Mutating a nanobody against a transcriptional regulator

The target was a transcriptional regulator with this sequence: MKELTKAEEQVMQILWQLGQGFVKDILDQLPEPKPAYNTVSTIVRILEKKGFVGYKAYGKTHEYYPLIARDDYRHFYLKNFMAGYFGGSLKRLVSFFAKEENMDLKELEEMLKHVKEDLNNPEDE

The starting nanobody, numbered sequentially along its chain, was: QVQLQESGGGLVQAGGSLRLSCAVSGITVSKVVMYWYRQAPGKQRELVAIILLNGDTPYADSAKGRFTISRDNTKNTVYLQMDNLKPEDTAVYYCNAQNANTSYWGQGTQVTVSS

The two are predicted to dock like this:
Amino acid sequence: MKELTKAEEQVMQILWQLGQGFVKDILDQLPEPKPAYNTVSTIVRILEKKGFVGYKAYGKTHEYYPLIARDDYRHFYLKNFMAGYFGGSLKRLVSFFAKEENMDLKELEEMLKHVKEDLNNPEDE
Amino acid sequence: QVQLQESGGGLVQAGGSLRLSCAVSGITVSKVVMYWYRQAPGKQRELVAIILLNGDTPYADSAKGRFTISRDNTKNTVYLQMDNLKPEDTAVYYCNAQNANTSYWGQGTQVTVSS
């Protein structure tokens, strides 16, 4: 799976929200100031080449839809972030935040208790 | 609360057929985009089929001509008809519902295609 630029991810977030859409539909959801139509069109073609979106042709226009689930990209992004900043170690991440928040052992034990409860729940969202 | 429950997986010989079902509660299947994904051991999860809000049904290249996604709104259920199965179709199959705020996954159903 390939990493997205900020602009590419913004378009993907809109497509995941919409479920499907033409470039116009995506453009309508972008915040002001809006990019040009051709800018969004170029971004969706890049996303297609990266394997993130498919399309159905309606004459000269295309309706785009996500191929990669948002949850799968989130997992990929988080693993890359962890690798880059924390050596791929969740232990390092927890230690970093524990130091930054000045957490004592009781606070860490409370956090661990909540994590255990979450892991024992029968279903994800 | 939303729940997706797949069924219909199993063992089948190459060239055979299976029909997967995804029973949905807590959301209306006609109001969200519904997906089938699959994941073979050690591989990345991949798209199989989509049923879009407008009823269009795109397929991955590997599924075109062999698989058919459909929706029964009265049963709030999505189906994947799989014909001419091949050993490379062996995977856990997941249904997925995605809306603006969240996505929902079933637990998956195992499909095993023997040669």

Every structure and binding change described here came from computational prediction, and none was measured.

Round 1 made the mutation Y35F in CDR1, and predicted binding was essentially unchanged. The tyrosine had only grazed target G19 and P66, whereas the phenylalanine, lacking the hydroxyl, rested against target Y65. The nanobody also sat differently on the target, so the comparison said little about the hydroxyl itself. The starting design remained the reference, the best design so far and the basis for the next mutation.

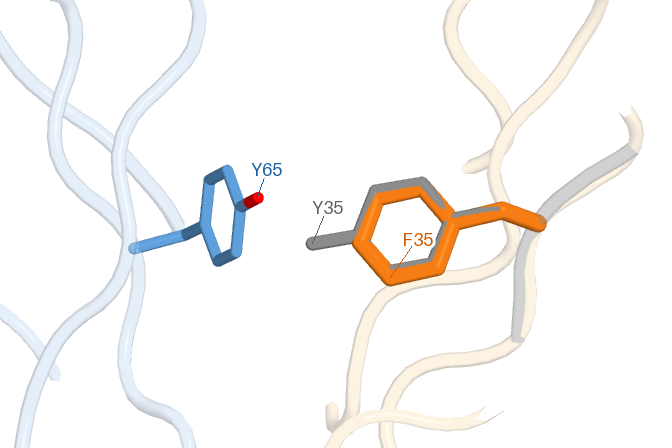
Y35F beside target Y65, with the old binder laid onto the new pose, the old side chain in gray, the new in orange and the target in blue. Only one of the repeated predictions is pictured each time, with dashes for its possible hydrogen bonds; the description keeps to bonds found in a majority of the models.

Round 2 tried N99D in CDR3, which left expected affinity about the same. Neither side chain kept a steady contact with the target, so the added charge probably had nothing to act on. The mutation was not kept.

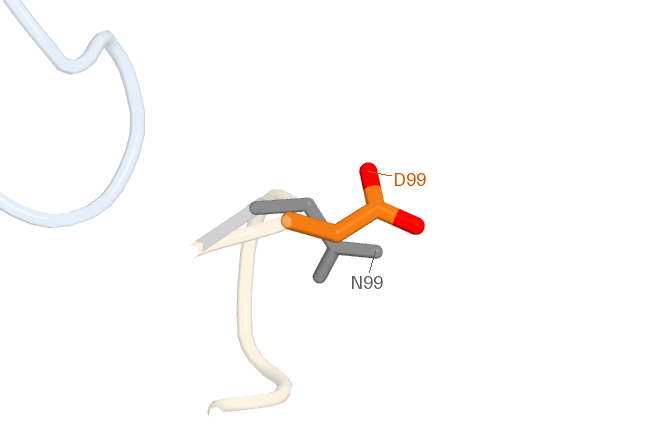
N99D, with no target residue near enough to draw.

In round 3, V33Y in CDR1 greatly reduced predicted binding. The valine had lain against G19 in a target loop, and with tyrosine the complex could not be modelled reliably. Glycine lets a partner approach the backbone closely, which may have left no room for an aromatic ring.

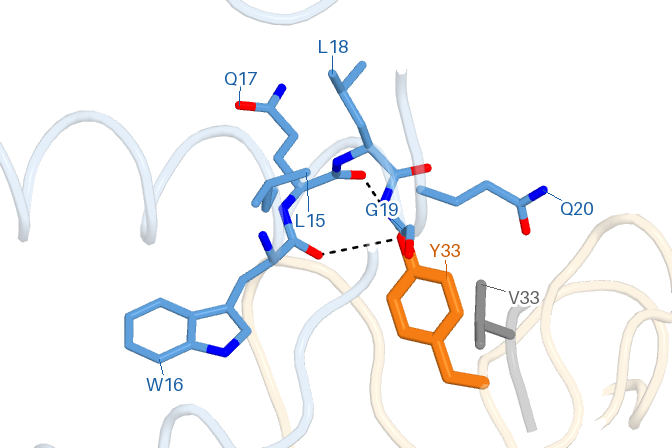
V33Y with target residues L15 through Q20.

Round 4 introduced L53K in CDR2, and predicted binding improved. The leucine had contributed a hydrogen bond from its backbone to target Q20. Lysine kept that bond, lay against Q20 and donated a hydrogen bond to the backbone of target L18. A long side chain ending in an amine is well suited to reaching a carbonyl at the end of a helix, which may explain the gain.

Elsewhere, binder Y35 gained a hydrogen bond to the backbone of target P66, binder N54 gained one to target Y58, and binder D56 was no longer close to the like charge of target E63. This variant became the reference.

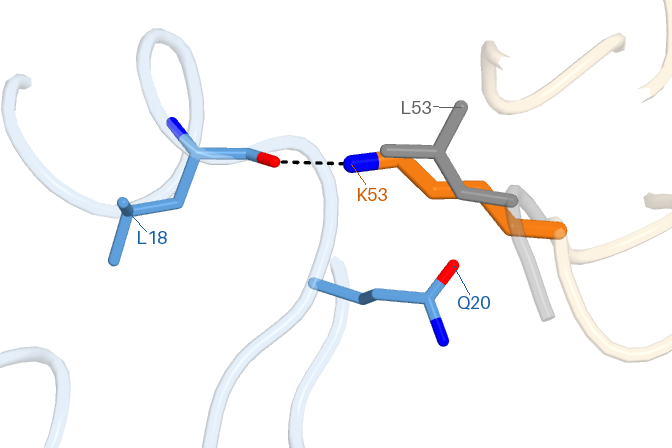
L53K with target L18 and Q20.

Round 5 combined I50L in CDR2 with T102G in CDR3, and the pair was expected to enhance affinity. Leucine sat against target Y65, as isoleucine had, while glycine gave up the threonine's marginal contact with target R70. A better hydrophobic fit or a more flexible CDR3 could have helped, but the contacts showed no clear cause and neither mutation could be credited alone. Both were carried into the new reference.

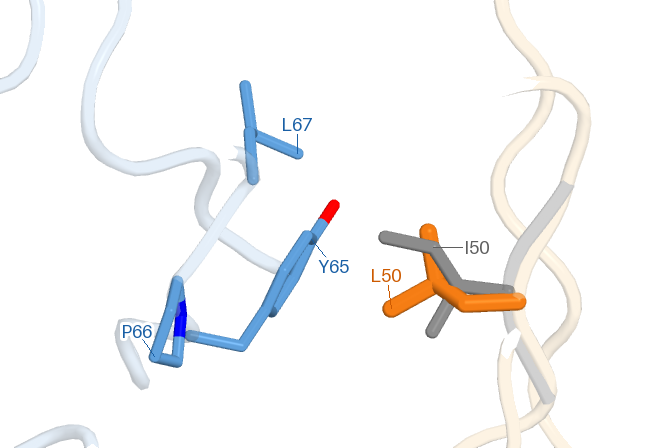
I50L with target Y65, P66 and L67.

With A100T in CDR3, round 6 reduced predicted binding. Alanine and threonine both only brushed target Q17, so the contacts did not explain the loss. Alanine was retained.

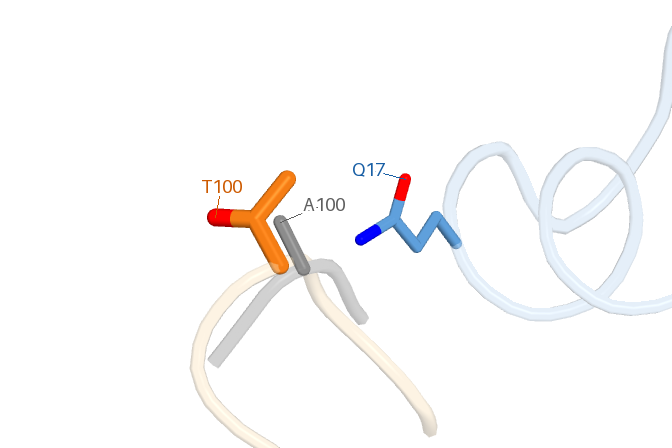
A100T next to target Q17.

Round 7 paired Y35W in CDR1 with L52W in CDR2, and predicted binding fell sharply. In the reference, Y35 hydrogen-bonded to the backbone of target P66, and L52 nestled against target Q20 and Y65. The variant could not be placed on the target with confidence. The bulky indole rings may have crowded the interface, though either mutation could have been responsible.

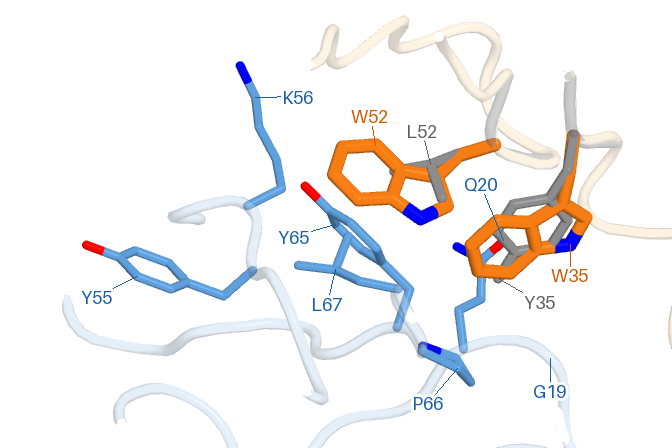
Y35W and L52W laid onto the earlier design's pose, with target residues including G19, Q20, Y65 and P66.

In round 8, P58I in CDR2 made no appreciable difference to predicted binding. Both proline and isoleucine leaned on target Y65, suggesting that either nonpolar side chain could cover this part of the ring. The reference kept its proline.

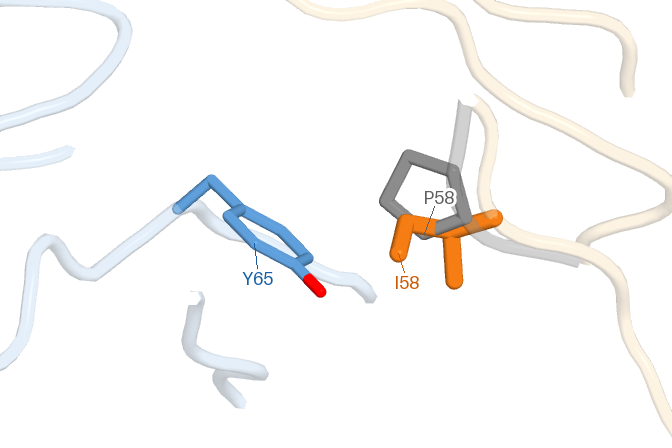
P58I beside target Y65.

Round 9 tested N54D in CDR2, which improved predicted binding. The asparagine's hydrogen bond to target Y58 gave way to a salt bridge with target K56, a strand residue already paired with binder D56. Aspartate is nearly the same shape as asparagine, so the benefit probably came from placing more negative charge beside the lysine. This design became the reference.

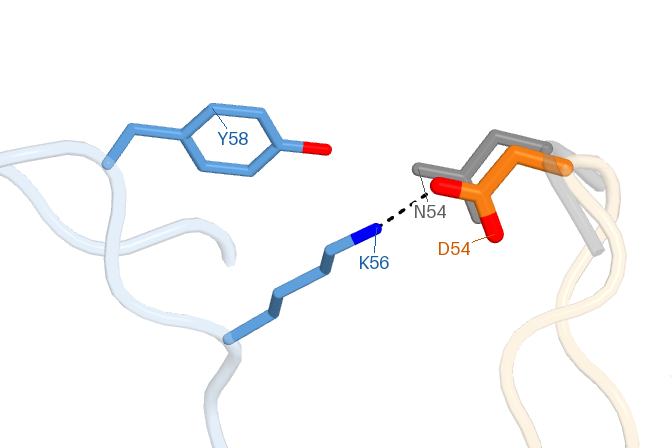
N54D with target K56 and Y58.

Round 10 brought Q98Y and S103L into CDR3, and together they were expected to reduce affinity greatly. Tyrosine preserved the glutamine's contact with target W16 but not its hydrogen bond to that residue's backbone. Leucine replaced the serine's hydrogen bond to target D71 with nonpolar contact, usually a poor match for a carboxylate. Binder V33 also lost contact with target G19, and binder K53 lost its hydrogen bonds to target L18 and Q20. This wider disturbance may account for the size of the loss.

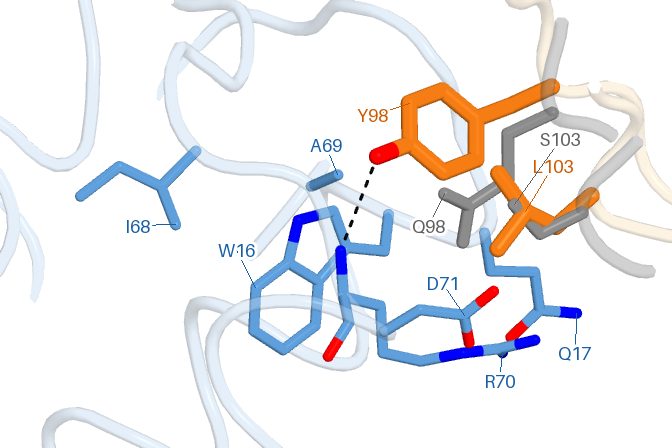
Q98Y and S103L with target residues including W16, R70 and D71.

In round 11, S103Y alone left predicted binding about level. The hydrogen bond to target D71 disappeared, and the tyrosine settled against target W16 and R70. Binder Q98 lost its hold on target W16, while binder D54 gained a hydrogen bond to target Y58. The new contacts seemed to offset the lost ones, and the reference did not change.

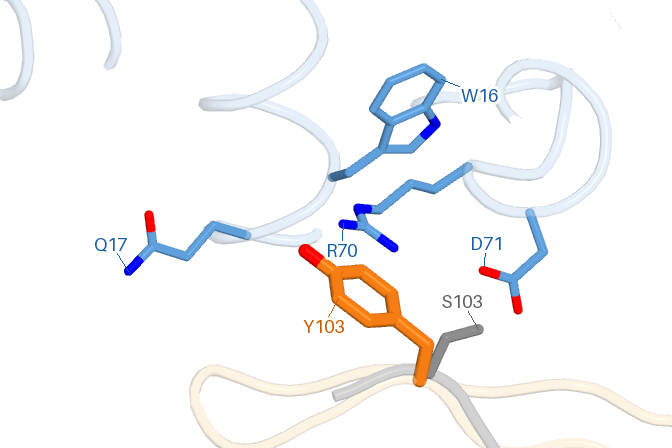
S103Y with target W16, Q17, R70 and D71.

Round 12 applied L50I and D54N, restoring the starting residues at both CDR2 positions, and predicted binding was reduced. Position 50 still touched target Y65, while position 54 traded its salt bridge with target K56 for the earlier hydrogen bond to target Y58. Given round 9, losing the charge could have been enough, so the separate value of L50 remained unknown.

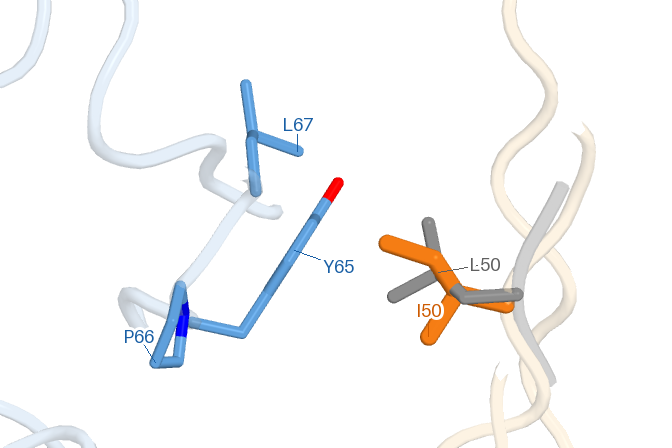
L50I with target Y65, P66 and L67.

K53R in CDR2 and Q98R in CDR3, made together in round 13, strongly reduced predicted binding. The lysine and glutamine had hydrogen-bonded to the target backbone at L18 and W16, respectively, and no dependable model of the complex emerged without them. Arginine can also donate hydrogen bonds, but its broad guanidinium group may not have fitted at one or both sites.

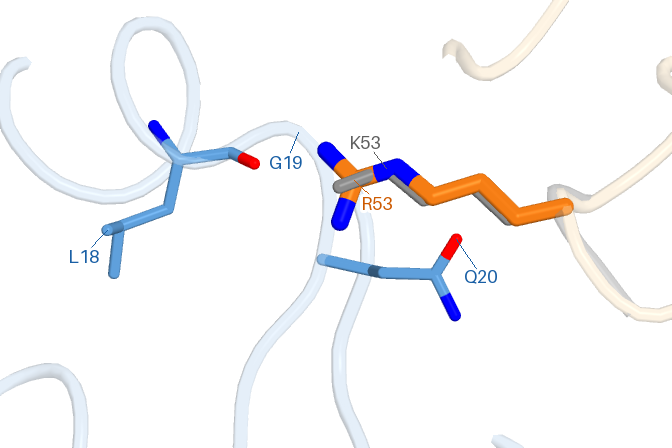
K53R laid onto the earlier design's pose, with target L18, G19 and Q20.

Round 14 changed CDR2 with D54H and P58N, lowering expected affinity. Histidine exchanged the salt bridge to target K56 for hydrogen bonds to target Q20, Y58 and E63. Asparagine stayed against target Y65 and added a hydrogen bond to it. Binder L52 and D56 gained contacts too, but binder Y35 lost its packing against target P66 and binder Q98 its bond to the backbone of target W16. Added hydrogen bonds need not help, since each replaces a bond to water, and here they apparently did not repay the losses.

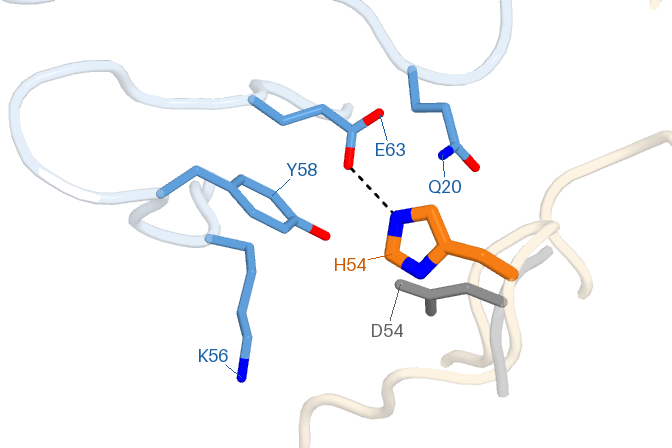
D54H with target Q20, K56, Y58 and E63.

In round 15, V33Y was combined with L52Y, and predicted binding was greatly reduced. The valine had contacted target G19 and Q20, and the leucine target Y65, but the variant's placement was uncertain. V33Y had been very damaging alone in round 3, so this result revealed little about L52Y beyond its failure to compensate.

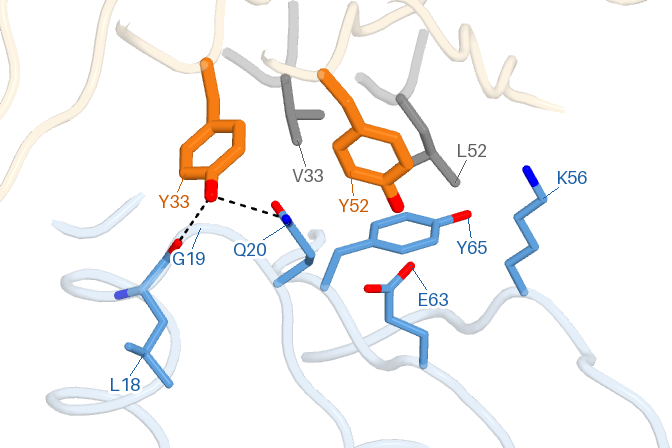
V33Y and L52Y with target residues including G19, Q20 and Y65.

Round 16 made the single mutation D54Y, which was expected to reduce affinity. The salt bridge with target K56 was lost, and the ring only skimmed target Q20 and Y58. As with asparagine and histidine, the result suggested that a neutral side chain here could not match a negative one.

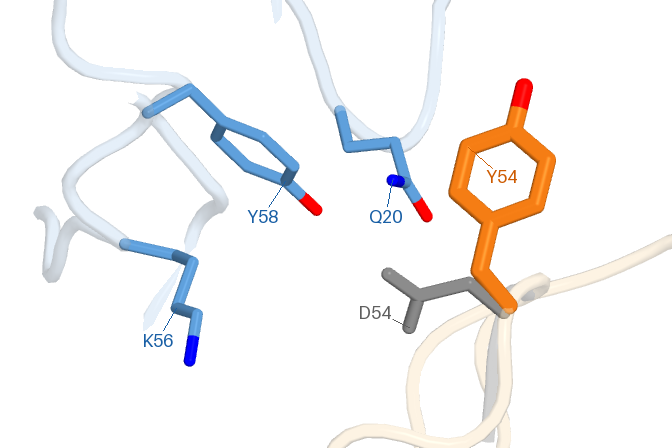
D54Y with target Q20, K56 and Y58.

Round 17 joined Y35E to D54N, and predicted binding dropped steeply. The mutations removed the tyrosine that lay against target P66 and bonded to its backbone, along with the aspartate paired with target K56. No reliable arrangement of the complex was found. D54N had been part of a milder loss in round 12, which cast suspicion on the glutamate, a charged group unable to donate a hydrogen bond to a backbone carbonyl. Y35E was not tested alone, however.

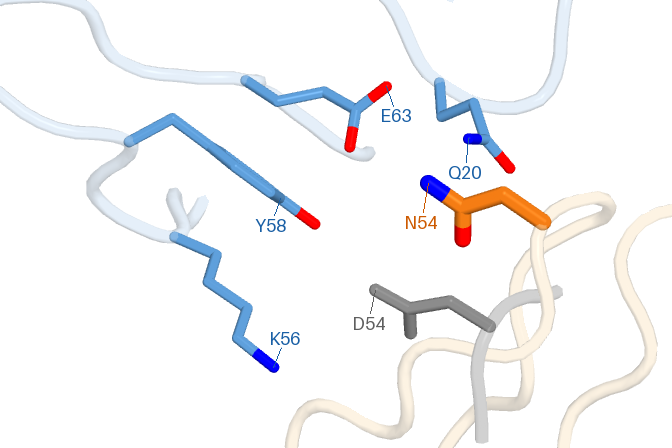
D54N with target Q20, K56, Y58 and E63.

In round 18, D56E in CDR2 and S103R in CDR3 reduced predicted binding. Glutamate preserved the aspartate's packing and salt bridge with target K56. Arginine lost the serine's hydrogen bond to target D71 and, instead of pairing with that acid, lay against the positively charged target R70. Binder K53 lost its bond to target L18, and binder Q98 its contacts with target W16. Charge repulsion was a plausible cause, although the mutations were not separated.

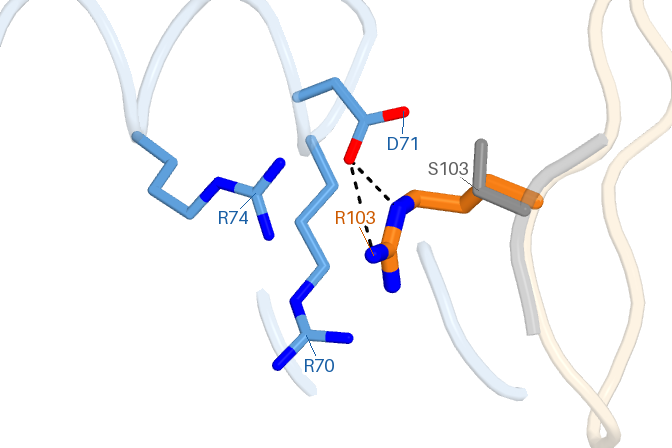
S103R with target R70, D71 and R74.

Round 19 tried N99V in CDR3, with predicted binding practically unchanged. Asparagine had made glancing contact with target Q17, and valine did little more with target W16, Q17 and R70. Binder D54 gained a hydrogen bond to target Y58, while binder Q98 lost its bond to target W16. As in round 2, position 99 appeared peripheral, and the mutation was not kept.

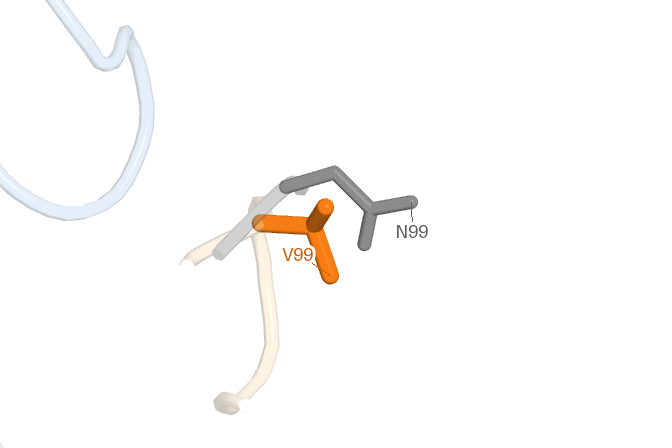
N99V, with no target residue close enough to be shown.

The best design overall was the reference from round 9, carrying I50L, L53K, N54D and T102G. Its predicted binding was greatly improved over the start, and its interface was modelled with confidence. Its sequence was: QVQLQESGGGLVQAGGSLRLSCAVSGITVSKVVMYWYRQAPGKQRELVALILKDGDTPYADSAKGRFTISRDNTKNTVYLQMDNLKPEDTAVYYCNAQNANGSYWGQGTQVTVSS

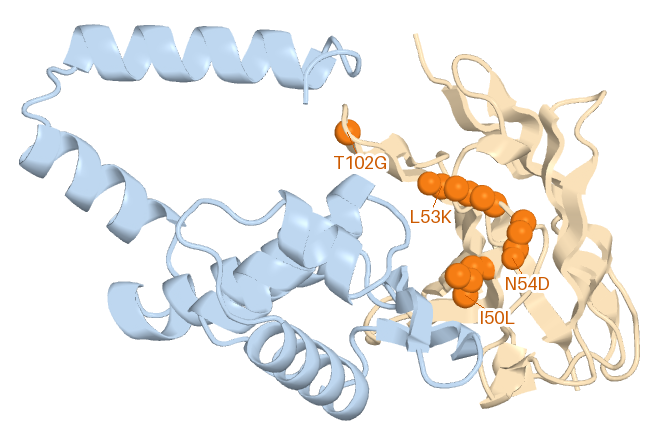
The whole final complex, with the target in pale blue, the binder in pale orange and the side chains that differ from the start as orange spheres.

Against this target, the predictions favored a CDR2 with acidic residues at 54 and 56 beside target K56, lysine at 53 reaching target L18 and Q20, and medium-sized nonpolar residues at 50, 52 and 58 around target Y65. In CDR1 they favored a compact valine at 33 against target G19 and Q20, and tyrosine at 35 against target P66, although phenylalanine was tolerated in the starting design. In CDR3, Q98 and S103 supplied hydrogen bonds to target W16 and D71, while tyrosine at 103 offered a comparable alternative and position 99 accepted both substitutions tried.

The framework completed the modelled interface, with binder Y37 contacting target L67 and A69, binder L47 against target L67, binder W105 meeting target A69 and D71, and binder R45 paired with target D72. None of these was mutated, so their preferences went untested.

The predictions disfavored tyrosine at binder position 33 and loss of the negative charge at 54. On the weaker evidence of paired mutations, they also argued against tryptophan or glutamate at 35, large aromatics at 52, arginine at 53, tyrosine or arginine at 98, and leucine or arginine at 103.